On one strand of the target sits a glutamate with greasy residues close by, so a binder here has to satisfy an acid and an oily surface side by side. The target is PRTRC system protein C from Chloroflexota, and the binder is a nanobody, numbered sequentially along its chain.

Target sequence: MTEQNPNTQPRIFKIGTTTIVEDESMSGKSLNEIKLNLQRTYPEVTHANIRETTLEDGSICYHFISRPGRKG
Starting nanobody: QVQLVESGGGLVQPGGSLRLSCAASGFTSSNYSMYWVRQAPGKGPEWLSHMNSSGRYTKYTDSVKGRFTISRDNAKNTLYLQMNSLKPDDTAVYYCVAEDFGGGLEEYWGQGTQVTVSS

That glutamate is the target's E52. Near it lie I50, I60 and Y62 on strands, L31, N32 and K35 on a helix, and loop residues from P6 to R11, E22, and S27 to S30. In the starting design, the binder's N52 and S53 hydrogen-bond to E52, while its L105 and E99 meet the helix. Structures and outcomes here are all computed by a model; no experiment has confirmed any of them. All swaps are in the binder, and each variant is compared with the current lead, which at first is the starting design.

What happens when N becomes G at position 31 (CDR1), N becomes S at position 52 (CDR2) and E becomes R at position 107 (CDR3)?

Result: The predicted effect is negative, and the starting design stays the lead. There, N52 bonds to and packs against the target's E52, E107 hydrogen-bonds to S30, and N31 has no lasting contact. The model finds no reliable placement for the variant. Serine is shorter than asparagine, which may weaken the hold on E52, but the three swaps are not separated.

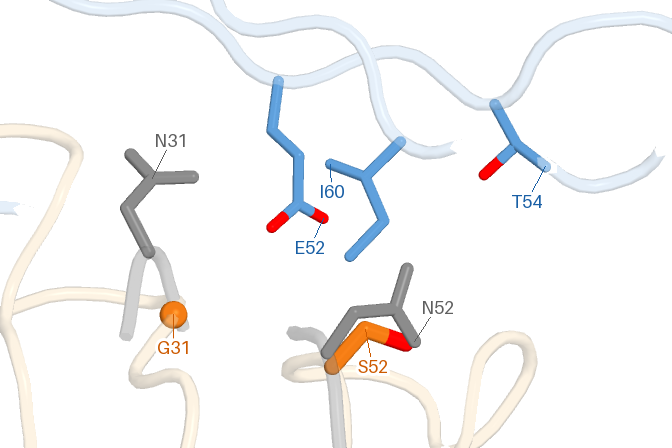
Close-up of N to S at position 52 and N to G at position 31, laid onto the earlier design's pose, with the old side chains gray, the new ones orange and target residues E52, T54 and I60 blue. Only one of the repeated predictions is pictured each time, with dashes for its possible hydrogen bonds; the text follows the consensus of the predictions, so the two can differ.

How does the lead respond to Y to I at position 57 (CDR2) together with L to H at position 105 (CDR3)?

Result: Predicted affinity decreases, so the lead is unchanged. Y57 packs on the target's G58 and I60, and L105 lies against L31, N32, K35 and I50. With both replaced, the docking becomes uncertain. Histidine is more polar than leucine, a likely poor match for L31 and I50, though the change at position 57 may also matter.

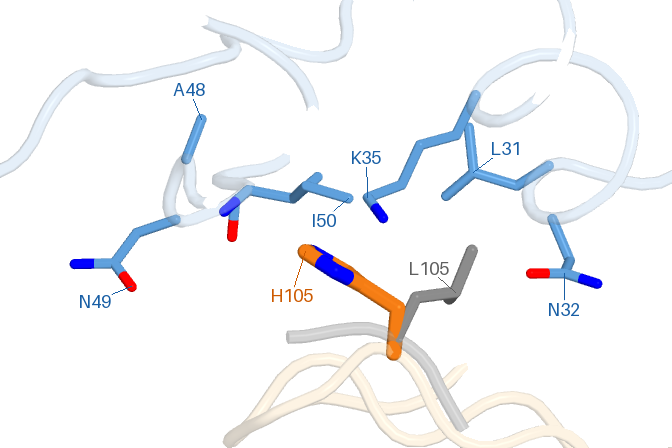
Close-up of L to H at position 105, laid onto the earlier design's pose, with target residues L31, K35 and I50 among those drawn.

What if position 52 goes from N to D and position 105 from L to P?

Result: This variant is predicted to bind worse, and it is not carried forward. The old N52 contacts E52 and the old L105 covers the L31 and I50 patch; neither contact can be confirmed in the variant, whose pose is unsettled. Aspartate probably repels the target's E52, since both are negatively charged. The proline may contribute too.

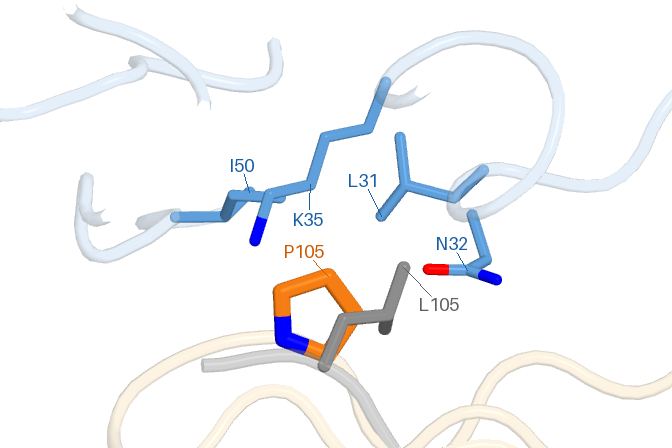
Close-up of L to P at position 105, with target residues L31, N32, K35 and I50.

Next, S to T at position 53 (CDR2) is paired with E to V at position 99 (CDR3). What is the effect?

Result: The pair is expected to reduce affinity, and the lead holds. Before the swaps, S53 hydrogen-bonds to the target's E52, and E99 bonds to S30 and to the backbone of L31 and N32. Afterward the model is unsure how the binder sits. Valine has no polar side-chain group to replace glutamate's hydrogen bonds, a plausible cost, but the pair is untested apart.

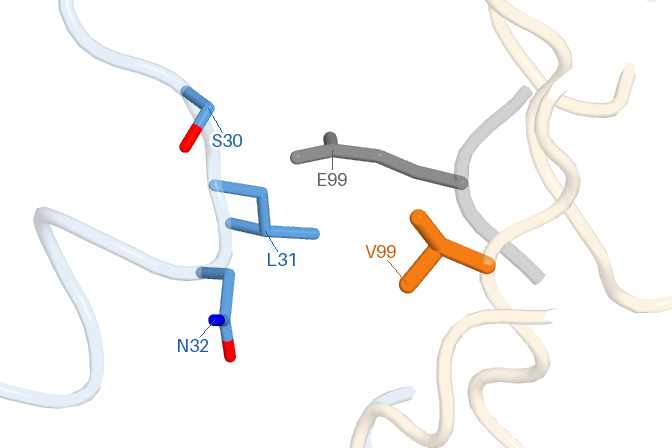
Close-up of E to V at position 99, with target residues S30, L31 and N32.

What does Y to F at position 35 (CDR1) do alongside G to Q at position 103 (CDR3)?

Result: The predicted effect is positive and large, and this variant becomes the current lead. Y35 only grazes the target's R11 and L31, whereas F35 packs on S30. Q103 makes no lasting contact. Elsewhere, the binder's H50 now hydrogen-bonds to the backbone of G28, and R56 packs on I60. Losing the tyrosine's polar hydroxyl may help position 35 settle, but the share owed to each swap is unknown.

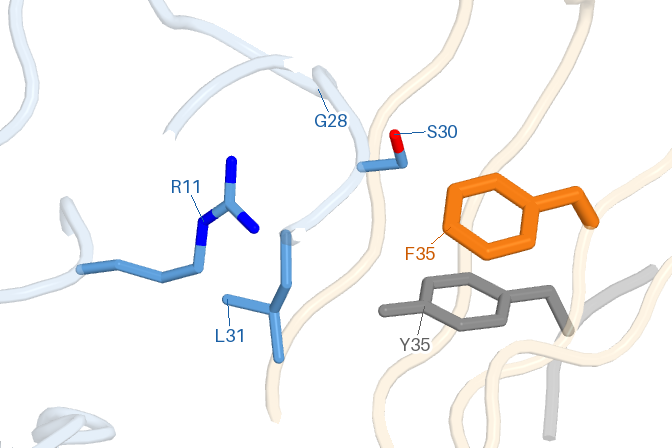
Close-up of Y to F at position 35, with target residues R11, G28, S30 and L31.

Suppose positions 35 and 103 revert, F to Y and Q to G, while N becomes S at position 52. Does the lead change?

Result: No; predicted affinity decreases. Y35 still packs on S30, and position 103 touches nothing lasting before or after. At position 52, asparagine's packing on the target's I60 gives way to glancing contact with E52, I60 and Y62. Serine's shorter reach may explain that loss. New contacts from the binder's R56 to T54 and K59 to S27 do not make up the difference.

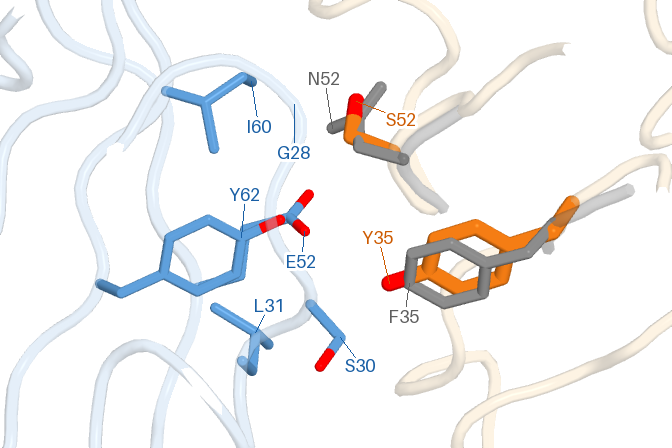
Close-up of F to Y at position 35 and N to S at position 52, with target residues S30, E52 and I60 among those drawn.

What follows from R to L at position 56, Y to F at position 57 (both CDR2) and E to L at position 99?

Result: The variant is predicted to be strongly deleterious and is dropped. In the lead, Y57 hydrogen-bonds to the target's R11, E22 and the backbone of G28. R56 packs on I60, and E99 bonds to the backbone of L31 and N32. None of this survives with any certainty. Phenylalanine lacks tyrosine's hydroxyl and leucine lacks glutamate's polar group, so lost hydrogen bonds are a reasonable inference, without a culprit singled out.

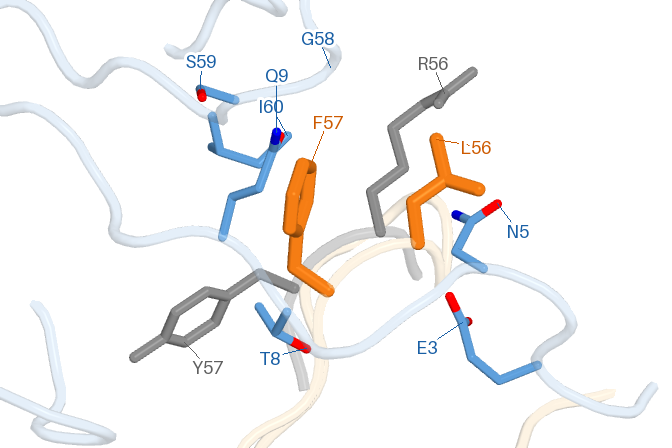
Close-up of Y to F at position 57 and R to L at position 56, laid onto the earlier design's pose, with target residues T8, G58 and I60 among those drawn.

Can position 57 go from Y to W while position 55, also in CDR2, goes from G to L?

Result: Predicted affinity decreases sharply, and the lead remains. G55 has no steady contact to lose, while Y57 is bonded to the target's R11 and E22. The variant's placement is doubtful. Tryptophan is aromatic but bulkier and without the hydroxyl, which may disturb those bonds; leucine at position 55 could also interfere.

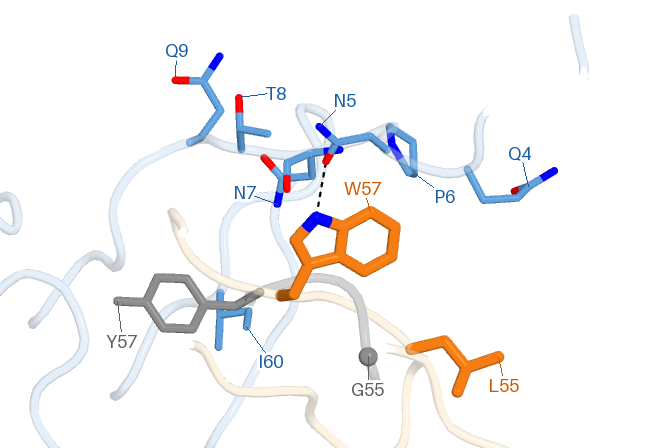
Close-up of Y to W at position 57 and G to L at position 55, with target residues P6, T8 and I60 among those drawn.

What is the outcome of T to S at position 58 (CDR2), F to L at position 101 and L to A at position 105 (both CDR3)?

Result: The trio is predicted to bind far worse, so nothing is carried forward. F101 packs on the target's L31, I50, E52 and Y62, L105 on L31, N32, K35 and I50, and the backbone at position 58 hydrogen-bonds to T8. The model no longer trusts any of these. Leucine and alanine are both smaller than what they replace, so the greasy patch is probably less well filled.

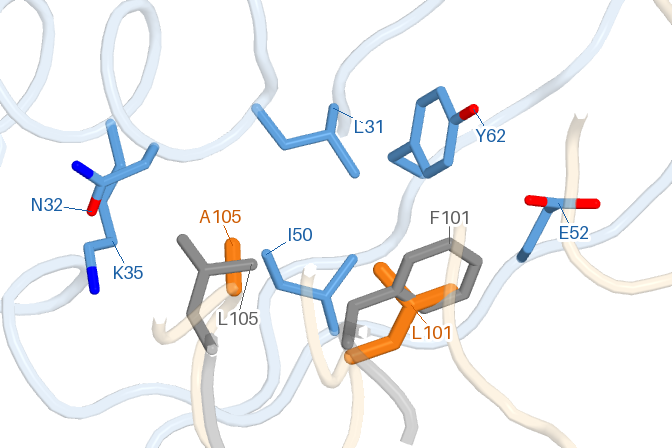
Close-up of F to L at position 101 and L to A at position 105, with target residues L31, I50 and Y62 among those drawn.

How does N to S at position 52 fare when combined with E to D at position 107?

Result: A large negative effect is predicted, and the lead stands. N52 packs on the target's I60, while E107 merely brushes N32. The variant's pose cannot be relied on. Both new side chains are shorter, and less reach toward I60 is one possible cause; the swaps are not isolated.

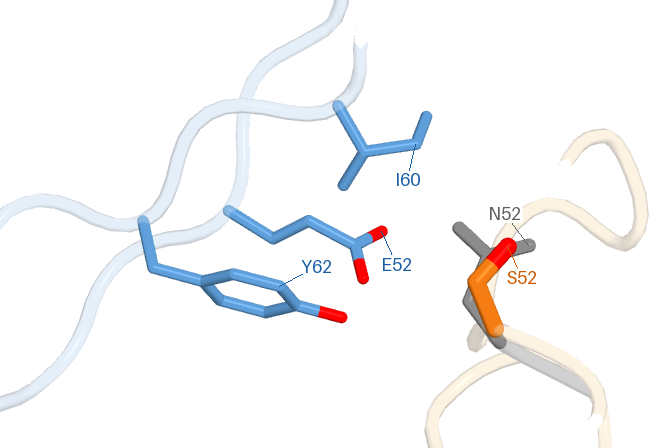
Close-up of N to S at position 52, laid onto the earlier design's pose, with target residues E52, I60 and Y62.

Now three CDR2 positions change: G to Q at 55, Y to A at 57 and K to N at 59. What is expected?

Result: The variant is expected to reduce affinity greatly, leaving the lead in place. Y57 holds the target's R11, E22 and G28, and K59 packs on T8 and G28; position 55 is idle. Those contacts are no longer predicted with confidence. Alanine removes both the ring and the hydroxyl, which probably hurts, though asparagine is also shorter than lysine and uncharged.

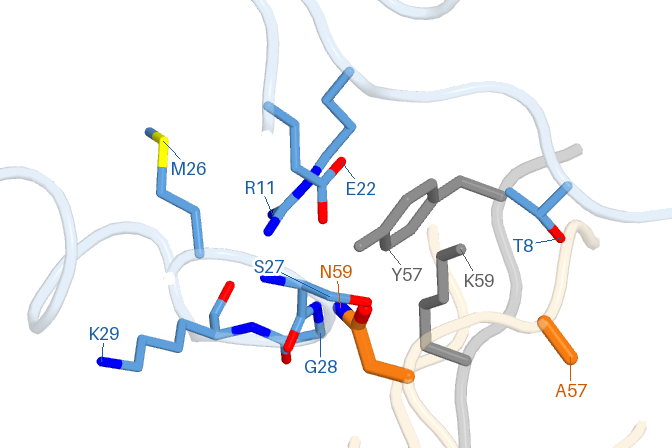
Close-up of Y to A at position 57 and K to N at position 59, laid onto the earlier design's pose, with target residues T8, R11, E22 and G28 among those drawn.

What if Y becomes K at position 57, F becomes Y at position 101 and L becomes Y at position 105?

Result: Predicted affinity falls far below that of the lead, which is kept. The swaps replace Y57's contacts with the target's R11, E22 and G28, and the packing of F101 and L105 around L31 and I50. No firm binding pose emerges. Lysine may repel R11, as both are positive, but the two new tyrosines, more polar than the residues they replace, could equally be at fault.

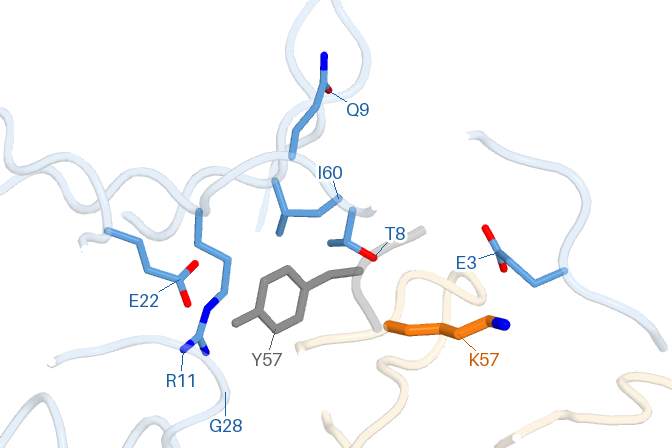
Close-up of Y to K at position 57, laid onto the earlier design's pose, with target residues R11, E22, G28 and I60 among those drawn.

Does F to V at position 35, with G to P at position 55, alter the lead?

Result: It does not; the pair is predicted to be strongly deleterious. F35 packs on the target's S30, and G55 touches nothing steadily. The model cannot place the variant securely. Valine is smaller and not aromatic, so it may fill the space near S30 poorly, but proline's rigidity at position 55 is another candidate.

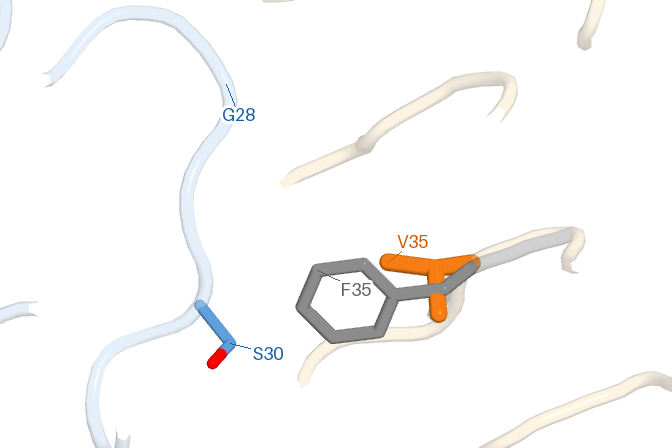
Close-up of F to V at position 35, laid onto the earlier design's pose, with target residues G28 and S30.

What comes of K to R at position 59 plus L to I at position 105?

Result: This variant is predicted to bind better, and it becomes the current lead. K59 packs on the target's T8 and G28. R59 packs on N7, S27 and G28, forms a salt bridge with E22, and hydrogen-bonds to S27 and the backbone of T8. I105 keeps all of leucine's contacts, as expected from a greasy residue of equal size. The binder's backbone at position 56 also gains a hydrogen bond to T8. Arginine's charge and extra hydrogen-bonding capacity offer a likely reason for the gain.

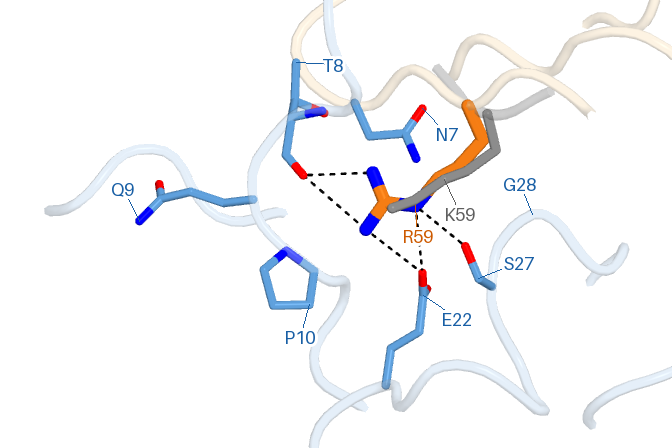
Close-up of K to R at position 59, with target residues N7, T8, E22 and S27 among those drawn.

What do two greasy swaps in CDR2 do, N to V at position 52 and R to L at position 56?

Result: The predicted effect is negative and large, so the lead is retained. V52 still packs on the target's I60 but loses the hydrogen bond to E52, as valine has no polar group to make it. L56 packs on T54 and I60, yet the backbone bond to T8 at that position disappears. Nearby, R59 trades its salt bridge with E22 for bonds to the backbone of N7 and Q9, and position 58 loses its backbone bond to T8. The damage cannot be assigned to one swap.

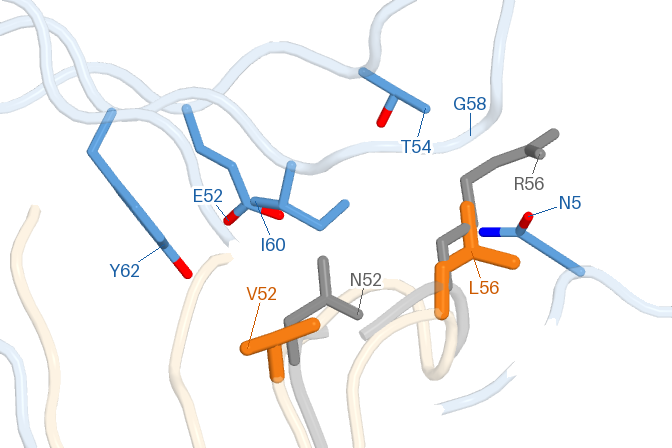
Close-up of R to L at position 56 and N to V at position 52, with target residues E52, T54 and I60 among those drawn.

How are F to T at position 35 and F to W at position 101 predicted to act together?

Result: They are expected to reduce affinity by a wide margin, and the lead persists. F35 packs on the target's S30, and F101 on L31, I50, E52 and Y62. Neither contact is dependable after the swaps. Threonine is smaller and more polar than phenylalanine, while tryptophan is larger; either mismatch could be responsible.

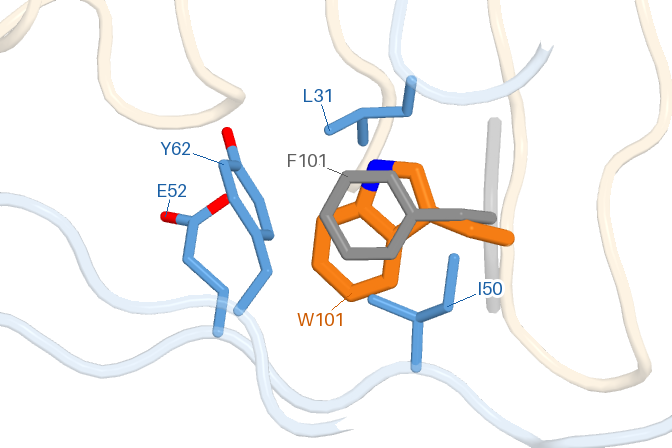
Close-up of F to W at position 101, with target residues L31, I50, E52 and Y62.

What is the effect of S to N at position 53, G to D at position 102 and E to K at position 106, the last two in CDR3?

Result: Predicted affinity increases, and this variant becomes the current lead. The contacts do not explain why. S53 gives up its hydrogen bond to the target's E52, and none of the three new residues makes a lasting contact of its own.

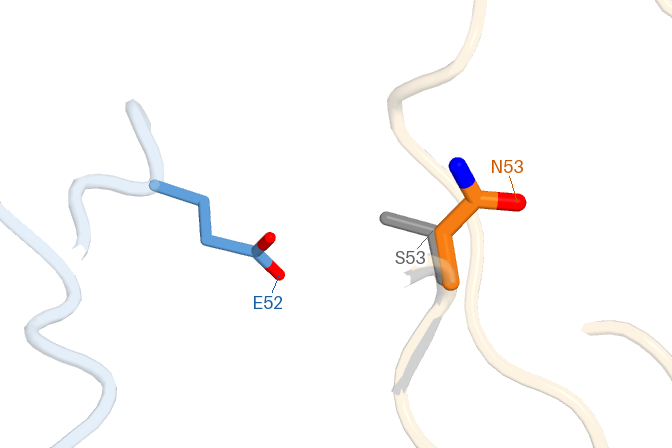
Close-up of S to N at position 53, with target residue E52.

Does the lead tolerate T to I at position 58, R to M at position 59 and I to T at position 105?

Result: The variant is predicted to bind far worse, and the lead is kept. The binder now sits in a different pose. R59 loses its salt bridge with the target's E22, and M59 finds no steady contact. T105 leaves the L31 and I50 patch for R67, and the backbone at position 58 bonds to N32 instead of T8. Methionine's lack of charge and threonine's polarity may both contribute.

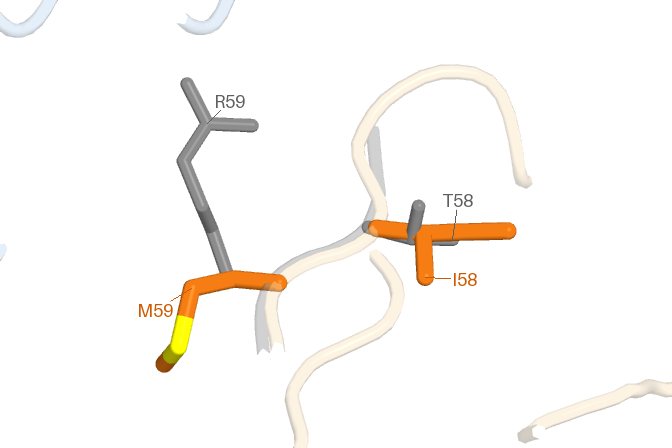
Close-up of R to M at position 59 and T to I at position 58, with the old binder laid onto the new pose and no target residue close enough to be drawn.

Finally, what happens with H to Y at position 50 (CDR2), R to I at position 59 and E to G at position 99?

Result: A strongly deleterious effect is predicted, and the lead is unchanged. H50 bonds to the backbone of the target's G28, R59 to E22 and S27, and E99 to the backbone of L31 and N32. The model gives no trustworthy pose for the variant. Isoleucine has no charge for E22, and glycine no side chain to reach the helix, so lost polar contacts are a likely but unseparated cause.

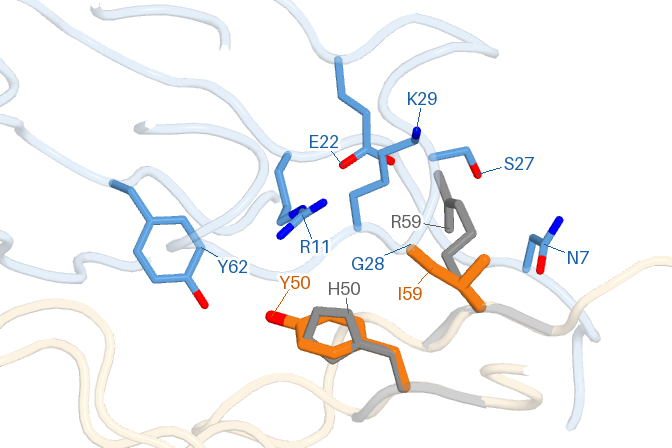
Close-up of R to I at position 59 and H to Y at position 50, laid onto the earlier design's pose, with target residues E22, S27 and G28 among those drawn.

The overall best is therefore the lead set by the swaps at positions 53, 102 and 106, which also carries F35, R59, Q103 and I105. It is predicted to bind far better than the starting design.

Best design: QVQLVESGGGLVQPGGSLRLSCAASGFTSSNYSMFWVRQAPGKGPEWLSHMNNSGRYTRYTDSVKGRFTISRDNAKNTLYLQMNSLKPDDTAVYYCVAEDFDQGIKEYWGQGTQVTVSS

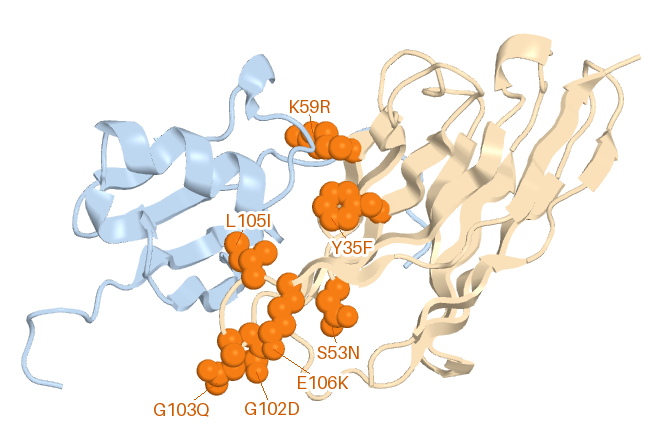
The whole final complex, with the target pale blue, the binder pale orange and the side chains that differ from the start shown as orange spheres.

What does this target want from a binder? Around L31 and I50, the predictions favor greasy side chains that fit: leucine or isoleucine at position 105 and phenylalanine at position 101. Smaller, more polar or bulkier choices there all came in losing combinations. Beside that patch, position 99 favors glutamate, whose side chain bonds to the helix backbone; valine, leucine and glycine cannot.

Near E52 and I60, position 52 favors asparagine, which can both hydrogen-bond and pack. Serine, aspartate and valine each appear only in losing variants, so a short, negative or purely greasy residue looks risky. Position 57 favors tyrosine, which meets R11, E22 and G28, and none of its five replacements is in a winning variant. Close by, position 59 favors a long, positively charged residue facing E22, with arginine in the best design.

Position 35 favors phenylalanine against S30, though its gain came together with a swap at position 103. The swaps at positions 53, 102 and 106 also helped only as a group, without a visible cause. Since nearly every variant mixes several swaps, these are leanings of the predictions, best tested one position at a time.